# Designing a minibinder for a Treponema DUF4406 protein

An arginine stands out in the binding site of this DUF4406 domain-containing protein from Treponema. It projects from a helix, forming hydrogen bonds with polar residues of the starting binder while lying against nonpolar ones. The 65-residue binder meets the site mainly through an N-terminal loop and two helices.

Target sequence: MIVYISGPITGIKNNNTEAFYKMEKALKKSFEKLPYFKIVNPQRLAIRVDAYFKEISRVLKKEKRPRWEDYMRACIAELAGCSHVVVLENYKKSKGVKVELFLAKLLGIPIFFSLEELRNNYKKF

Starting binder sequence: NIMFDPPEQYPPDLLRDHNEAFAAFIKLVDRALGAGGPTPAEAAELDRLFFRILALTKELRRRKR

Computed backbone of the complex, before any changes:
């Protein structure tokens, strides 16, 4: 089970970091004993994107900053390998979440709007 | 995730094609979401672009230097 955490980032204090890591911790408590359990957290991907662009800037000796599309590129690449999507609160106005949910539906990846919903679905099997 | 690899590890023409397909995909998704959802023609083009991105990603991984 590889779970993608989808949630709003832009326009929220600290890019909604607290909400993403709170969900990550809760997912770990629920599923960490499962074989091949993994979590894709976009906050960790964003850190990797930032580090990648700092290295490019250093090599090119020119400031290169990631754009929204660069973050989405990283996230979409990981989402394509996930088995489940869980969605954070207050997602309805987020363009990033809209893109991720569109892709999850296109790929046939099941979408859950809470950890409890995900847990109930997993127990069914 | 090929994004995080040095671009020198990949054939430049193939990497360009991947970047172009991805840019076209994101632009179309952004436009379709702004319009309240894709038309059937747009949904077909989104499907085509996304599977092209997946195929290009597989080929990039295969040809990694």
């Amino acid at each position: 089970m590889i779970v993608y955490i989808s949630g709003p980032i832009t326009g929220i204090k600290n890019n909604n970091t607290e909400a993403f890591y709170k969900m990550e911790k809760a997912l770990k408590k629920s599923f960490e004993k499962l074989p091949y359990f993994k979590i894709v957290n976009p906050q960790r991907l964003a850190i990797r994107v930032d580090a990648y662009f700092k290295e490019i800037s250093r090599v090119l000796k020119k400031e290169k900053r990631p754009r929204w599309e660069d973050y989405m590129r990283a996230c979409i690449a990981e989402l394509a390998g996930c088995s489940h999507v869980v969605v954070l609160e207050n997602y309805k106005k987020s363009k990033g979440v809209k893109v991720e949910l569109f892709l999850a539906k296109l790929l046939g990846i099941p979408i859950f709007f809470s950890l409890e919903e995900l847990r109930n679905n997993y127990k069914k099997f | 995730n090929i994004m995080f690899d040095p671009p020198e590890q990949y054939p430049p023409d193939l990497l360009r094609d991947h970047n172009e397909a991805f840019a076209a995909f994101i632009k179309l998704v952004d436009r379709a979401l702004g319009a309240g959802g894709p038309t059937p023609a747009e949904a077909a083009e989104l499907d085509r672009l996304f599977f092209r991105i997946l195929a290009l990603t597989k080929e990039l991984r295969r040809r990694k230097r």

All structures and binding effects here are computed estimates that await confirmation by experiment. Each variant is made from the running best, initially the starting binder, and compared with it. Mutations always refer to the binder.

## The N-terminal loop

Problem: Binder F4 lies against target R48, V49, Y52 and A74. If we swap in F4Y, does the predicted hold on the target change?

Solution: Yes, it weakens greatly, and the variant has no reliable modelled position on the target. Tyrosine adds only a hydroxyl, so this spot may be a poor place to bury a polar group.

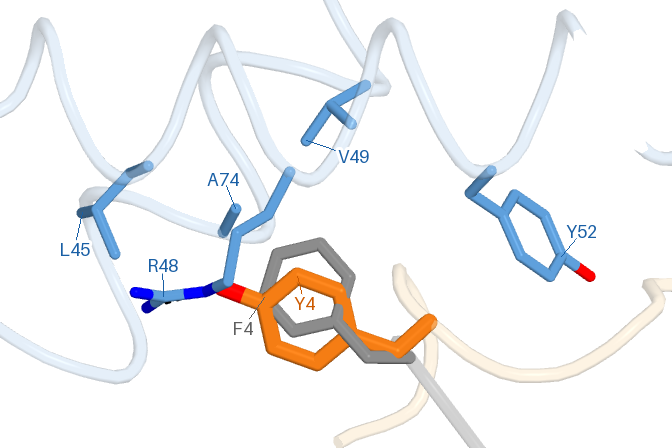
F4Y is shown with the old side chain in gray, the new one in orange, and target L45, R48, V49, Y52 and A74 in blue. The close-ups each come from a single predicted structure, whose polar contacts are dashed; some don't hold up in repeat predictions, and the text doesn't count them.

Problem: F4H replaces the same ring beside target V49 and Y52. Is this variant expected to retain less affinity than the running best?

Solution: Yes, far less, and again its placement is uncertain. Histidine is smaller and more polar than phenylalanine, which also suggests that this patch prefers a nonpolar partner.

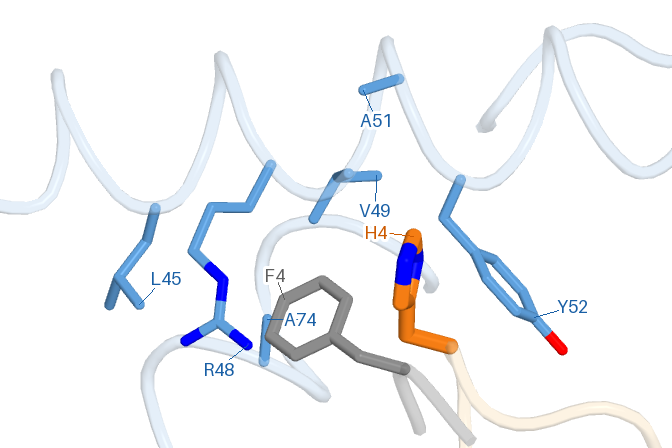
F4H is laid onto the earlier design's pose, near target R48, V49, A51 and Y52.

## The helical face, from target W68 to L107

Problem: Binder P38, in the loop between the helices, and L46, in the second helix, both touch target F102. Should I worry about P38W with L46I?

Solution: Yes, binding is predicted to worsen sharply, and no trustworthy complex emerges. Losing proline could loosen the loop, or the branching of isoleucine could disturb helix packing, but the effects cannot be separated.

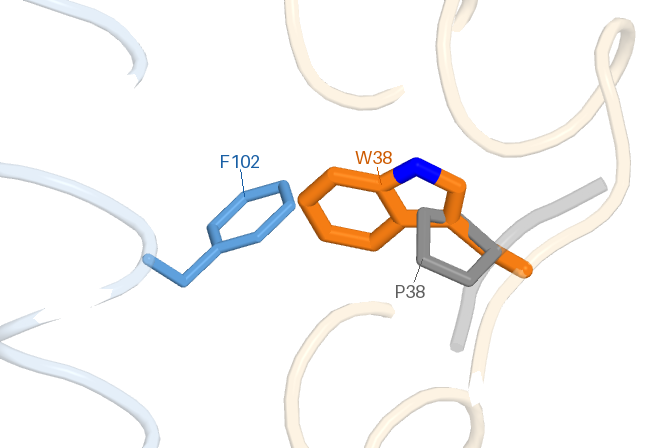
P38W is laid onto the earlier design's pose, beside target F102.

Problem: Binder I26, in the first helix, rests on target W68, and binder L46 on target F102. What's the binding verdict on I26Y with L46K?

Solution: Unfavorable: predicted binding is much weaker, so the starting binder remains the running best. The variant cannot be placed with confidence. Both mutations bring polar groups to hydrophobic contacts, and either could be responsible.

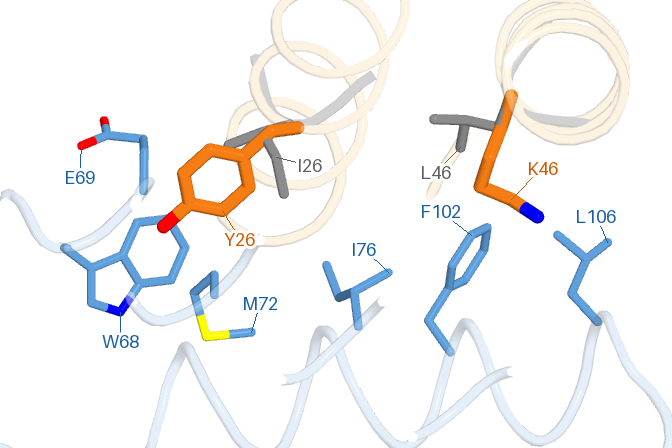
I26Y and L46K are laid onto the earlier design's pose, with target W68, E69, M72, I76, F102 and L106.

Problem: Binder D30, in the first helix, lies against target K95 and forms a salt bridge with it. With D30G, would the modelled binder hold on more firmly?

Solution: Yes, it is predicted to, and D30G is carried forward. Glycine only grazes K95, but binder F25 now meets target I76, and binder I26 reaches target E69 and R73. Removing the aspartate may let the helix settle into packing worth more than an exposed salt bridge.

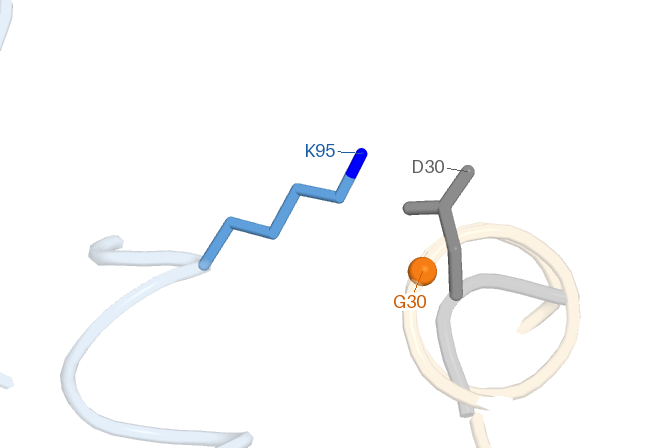
D30G is shown beside target K95.

Problem: Binder L33, late in the first helix, touches target K98 and V99. If we swap in L33F, is the predicted hold any different?

Solution: Yes, it is far stronger, and L33F joins the running best. The ring keeps those partners and adds target F102. Binder A43 also gains F102, binder I26 trades target R73 for M72, and binder F50 leaves target L106. The larger aromatic side chain probably fills this patch more completely.

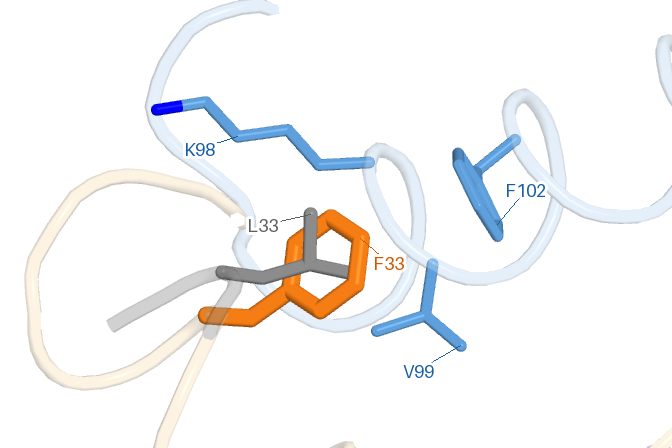
L33F is shown with target K98, V99 and F102.

Problem: Binder F51, in the second helix, covers target L106 and L107. Does F51N retain less predicted affinity than the running best?

Solution: No, it retains about the same, and is not kept. Asparagine makes no lasting target contact, and binder M3 loses target F53. The ring at position 51 apparently contributes little, despite its hydrophobic neighbors.

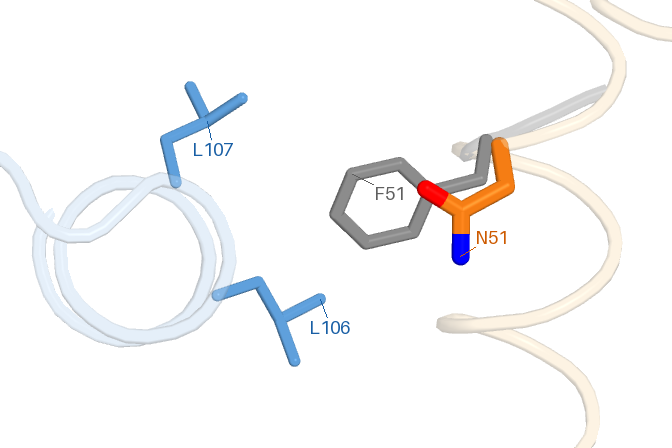
F51N is shown with target L106 and L107.

Problem: Binder V29, in the first helix, sits against target V99. Should I worry about V29F?

Solution: Yes, binding is predicted to be far worse. The new ring touches target K98, V99 and F102, while binder F33 loses K98 and V99. Binder I26 also loses target M72, though binder F50 regains target L106. The rings at 29 and 33, a helical turn apart, seem to compete for one patch.

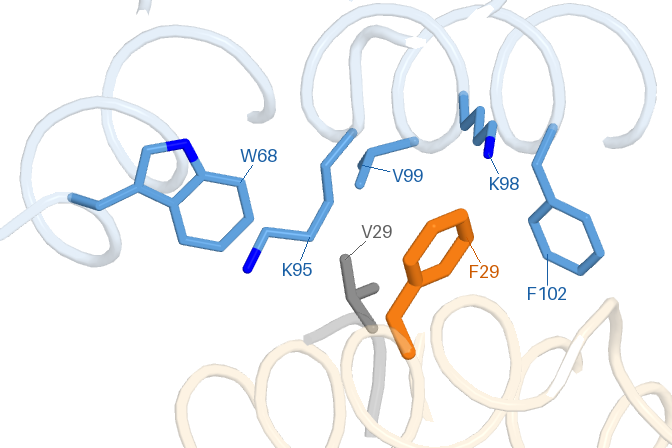
V29F is shown with target W68, K95, K98, V99 and F102.

## The N-terminal loop and the second helix

Problem: In the running best, binder F4 contacts target L45, R48, V49 and Y52. What's the binding verdict on F4M?

Solution: Indifferent: no real change is predicted, and F4 stays. Methionine keeps R48, V49 and Y52. Nearby, binder N1 gains packing against target A74, while binder M3 gains target R73 and loses V49, F53 and A74. Considering tyrosine and histidine too, nonpolar character seems to matter more here than a ring.

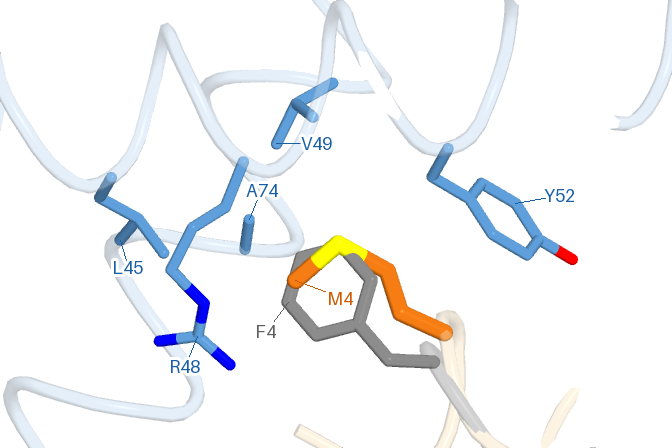
F4M is shown with target L45, R48, V49, Y52 and A74.

Problem: Binder M3 nestles among target V49, F53, D70 and A74, and its backbone forms a hydrogen bond with target Y52. Binder F51 covers target L106 and L107. Would M3I with F51W give a firmer modelled hold?

Solution: No, the predicted hold is less firm. Isoleucine keeps the hydrogen bond but packs only against target R73 and A74, and tryptophan merely brushes the leucines. Isoleucine may lack methionine's reach, although neither mutation is tested alone.

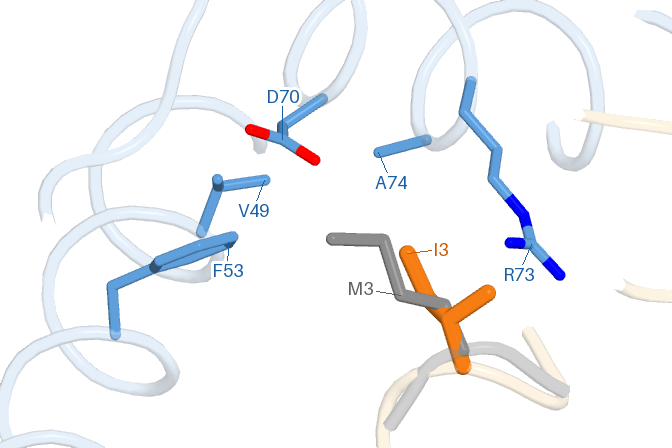
M3I is shown with target V49, F53, D70, R73 and A74.

Problem: M3W and F51V replace the same methionine beside target V49 and the same ring on target L106 and L107. If we swap them in, does the predicted hold change?

Solution: Yes, it weakens. Tryptophan touches target Y52, F53, D70, R73 and A74 but lacks the backbone hydrogen bond, and valine finds no stable partner. Binder F22, I26 and P38 gain contacts, while binder H18 loses its hydrogen bond to target R73. Since position 51 tolerates asparagine, bulk at position 3 is the likelier cause, though unproven.

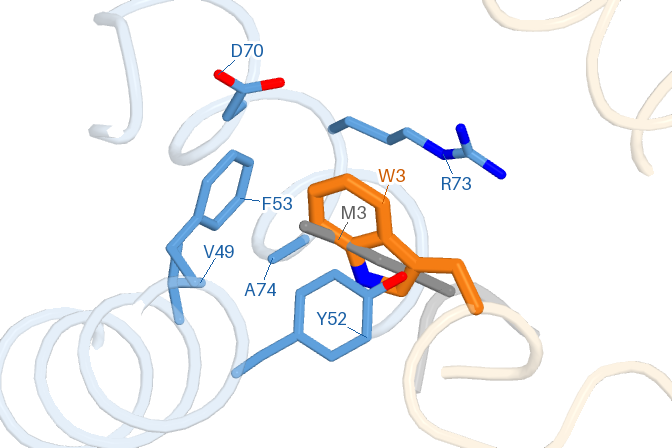
M3W is shown with target V49, Y52, F53, D70, R73 and A74.

## Around target R73 and F102

Problem: Binder N19, in the first helix, forms a hydrogen bond with target R73, while binder F51 lies on target L106 and L107. Does N19W with F51Y retain less predicted affinity than the running best?

Solution: Yes, it retains less. Tryptophan hardly reaches R73. Tyrosine leans on L106 and forms a hydrogen bond with its backbone, and binder F50 also gains L106. Losing the bond to R73 may outweigh these gains, but the pair leaves that open.

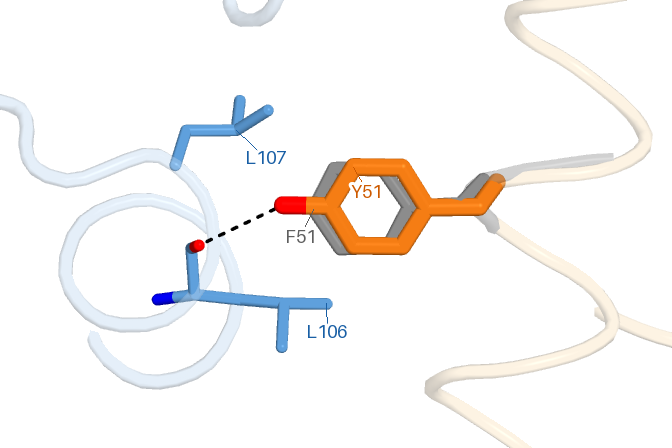
F51Y is shown with target L106 and L107.

Problem: Binder L46 rests against the ring of target F102. Is L46M cause for worry?

Solution: No, it leaves predicted binding about where it is, and L46 stays. Methionine still meets F102, and binder F33 gains target K95. A flexible nonpolar chain of similar size seems able to do leucine's job.

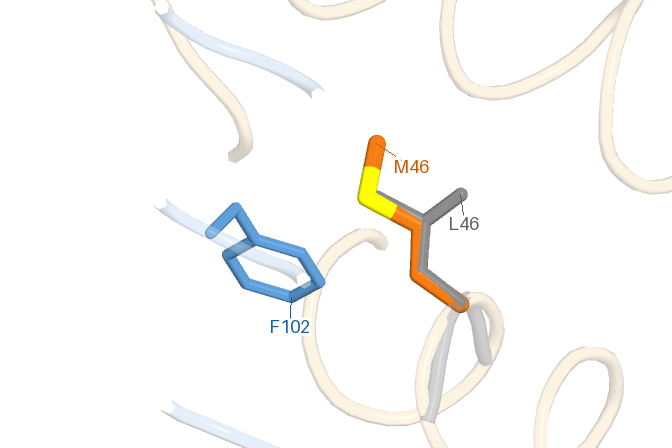
L46M is shown beside target F102.

Problem: In the first helix, binder F22 touches target R73 and I76, and binder I26 touches target E69 and M72. What's the binding verdict on F22W with I26L?

Solution: Favorable: predicted binding is stronger, and both mutations are carried forward. Tryptophan adds target A77, while leucine keeps E69 and trades M72 for R73. Binder M3 gains R73 too, although binder H18 loses its hydrogen bond there and binder F25 leaves target I76. Fuller packing around the arginine may explain the gain, which belongs to the pair.

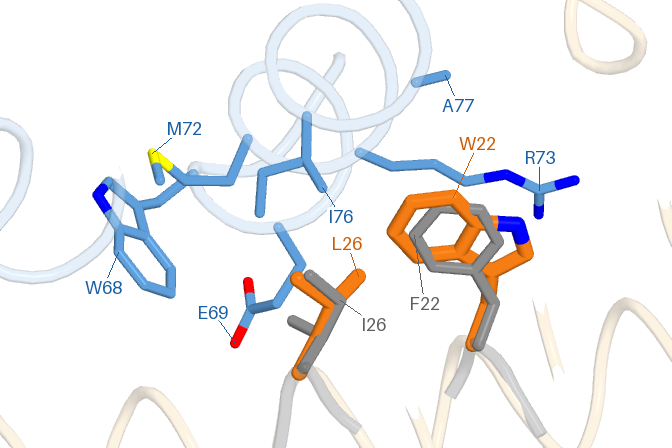
I26L and F22W are shown with target W68, E69, M72, R73, I76 and A77.

## The connecting loop and its flanking helices

Problem: Binder G37, in the connecting loop, has no persistent contact with the target. With G37E, would the modelled binder hold on more firmly?

Solution: No, the predicted hold is about as firm as before, and G37 stays. Glutamate finds no partner either, probably because this position lies too far from the target surface.

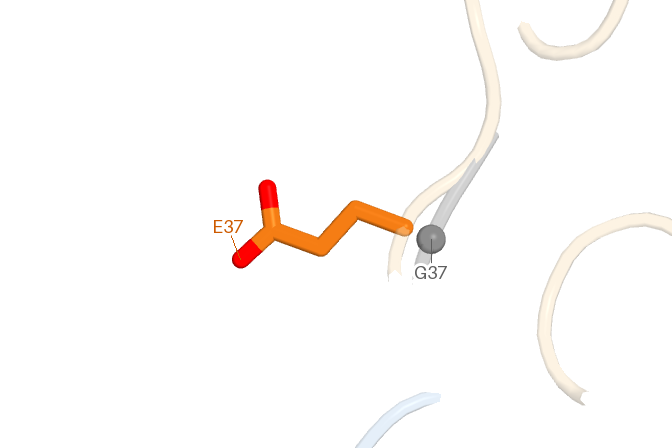
G37E is shown with no target residue close enough to be drawn.

Problem: In the running best, binder G30 just skims target W68. If we swap in G30Y, is the predicted hold any different?

Solution: Not really, and G30 stays. Tyrosine does settle against W68, without evident benefit. That such different residues fare alike suggests the earlier gain comes from removing aspartate, with no special need for glycine.

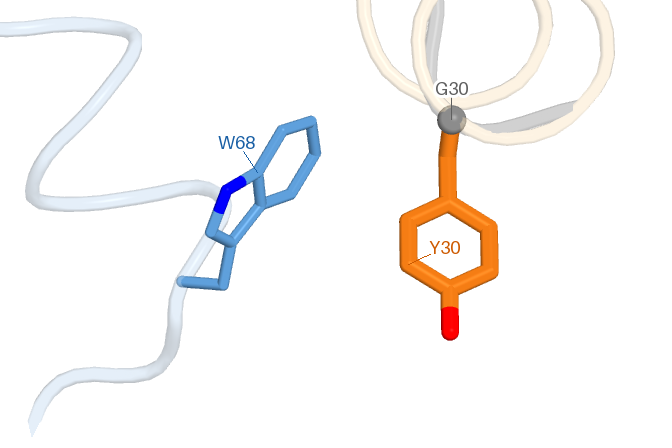
G30Y is shown beside target W68.

Problem: Binder A43, in the second helix, touches target F102. Does A43F retain less predicted affinity than the running best?

Solution: No, it retains about the same, and is not adopted. The ring reaches target F102 and L106, but binder D47 loses L106, so the mutation may simply exchange one contact for another.

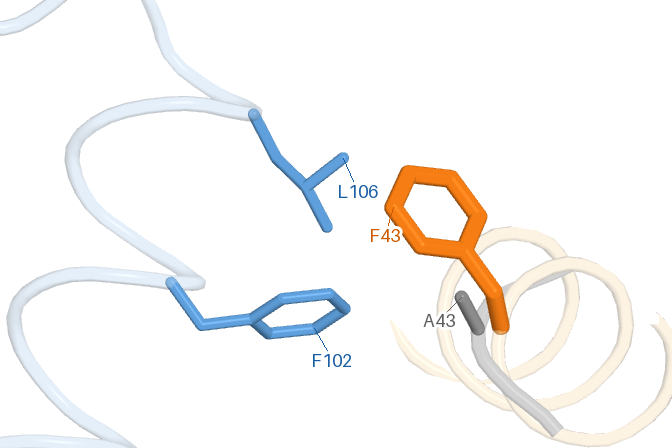
A43F is shown with target F102 and L106.

Problem: A43K puts a long, charged side chain where that alanine meets target F102. Should I be worried?

Solution: No, predicted binding is essentially unchanged, and A43 stays. Lysine still touches F102, perhaps using its hydrocarbon stem while its charged tip remains in water.

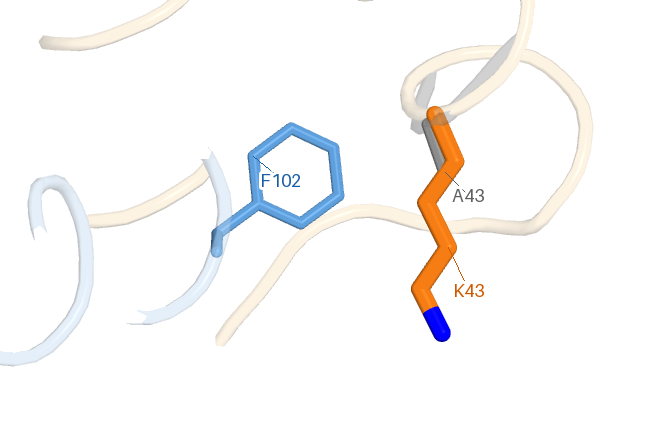
A43K is shown beside target F102.

Problem: Binder W22 spans target R73, I76 and A77. What's the binding verdict on W22I?

Solution: Unfavorable: predicted binding is weaker, and W22 stays. Isoleucine keeps only R73. Binder F25 gains target I76 as binder F50 loses it, binder L26 shifts from target R73 to M72, and binder M3 loses target V49. The smaller side chain probably cannot cover the surface that a broad ring does.

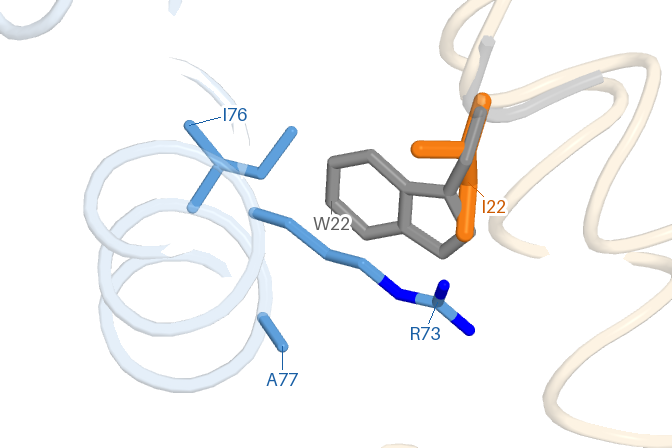
W22I is shown with target R73, I76 and A77.

## The whole interface

The best design overall carries D30G, L33F, F22W and I26L. It is predicted to bind far better than the starting binder, and its interface is modelled with confidence.

Its sequence is: NIMFDPPEQYPPDLLRDHNEAWAAFLKLVGRAFGAGGPTPAEAAELDRLFFRILALTKELRRRKR

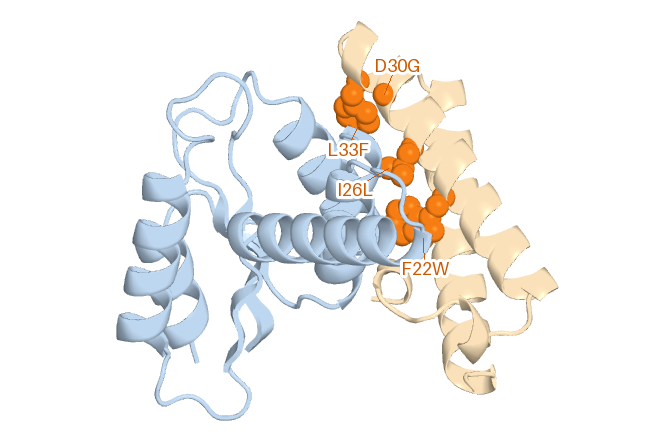
The final complex shows the target in pale blue and the binder in pale orange, with side chains that differ from the start as orange spheres.

The predictions favor aromatic anchors on the binder's first helix: tryptophan at 22 across target R73, I76 and A77, and phenylalanine at 33 against target K98, V99 and F102. Between them, they favor a compact valine at 29, leucine at 26 as tested alongside W22, and glycine or tyrosine over aspartate at 30.

In the binder's N-terminal loop, they favor a nonpolar phenylalanine or methionine at 4. They also support keeping binder M3, with its backbone hydrogen bond to target Y52, and binder N19, with its hydrogen bond to target R73, although that evidence comes from paired mutations. Binder position 46 accepts leucine or methionine, while 37, 43 and 51 tolerate the single mutations tried.

The predictions argue against polar rings at binder position 4, a ring at 29 that crowds F33, and shrinking 22 to isoleucine. They also disfavor P38W with L46I, and I26Y with L46K. In these models, added bulk helps where it extends the packing without displacing an anchor already in place.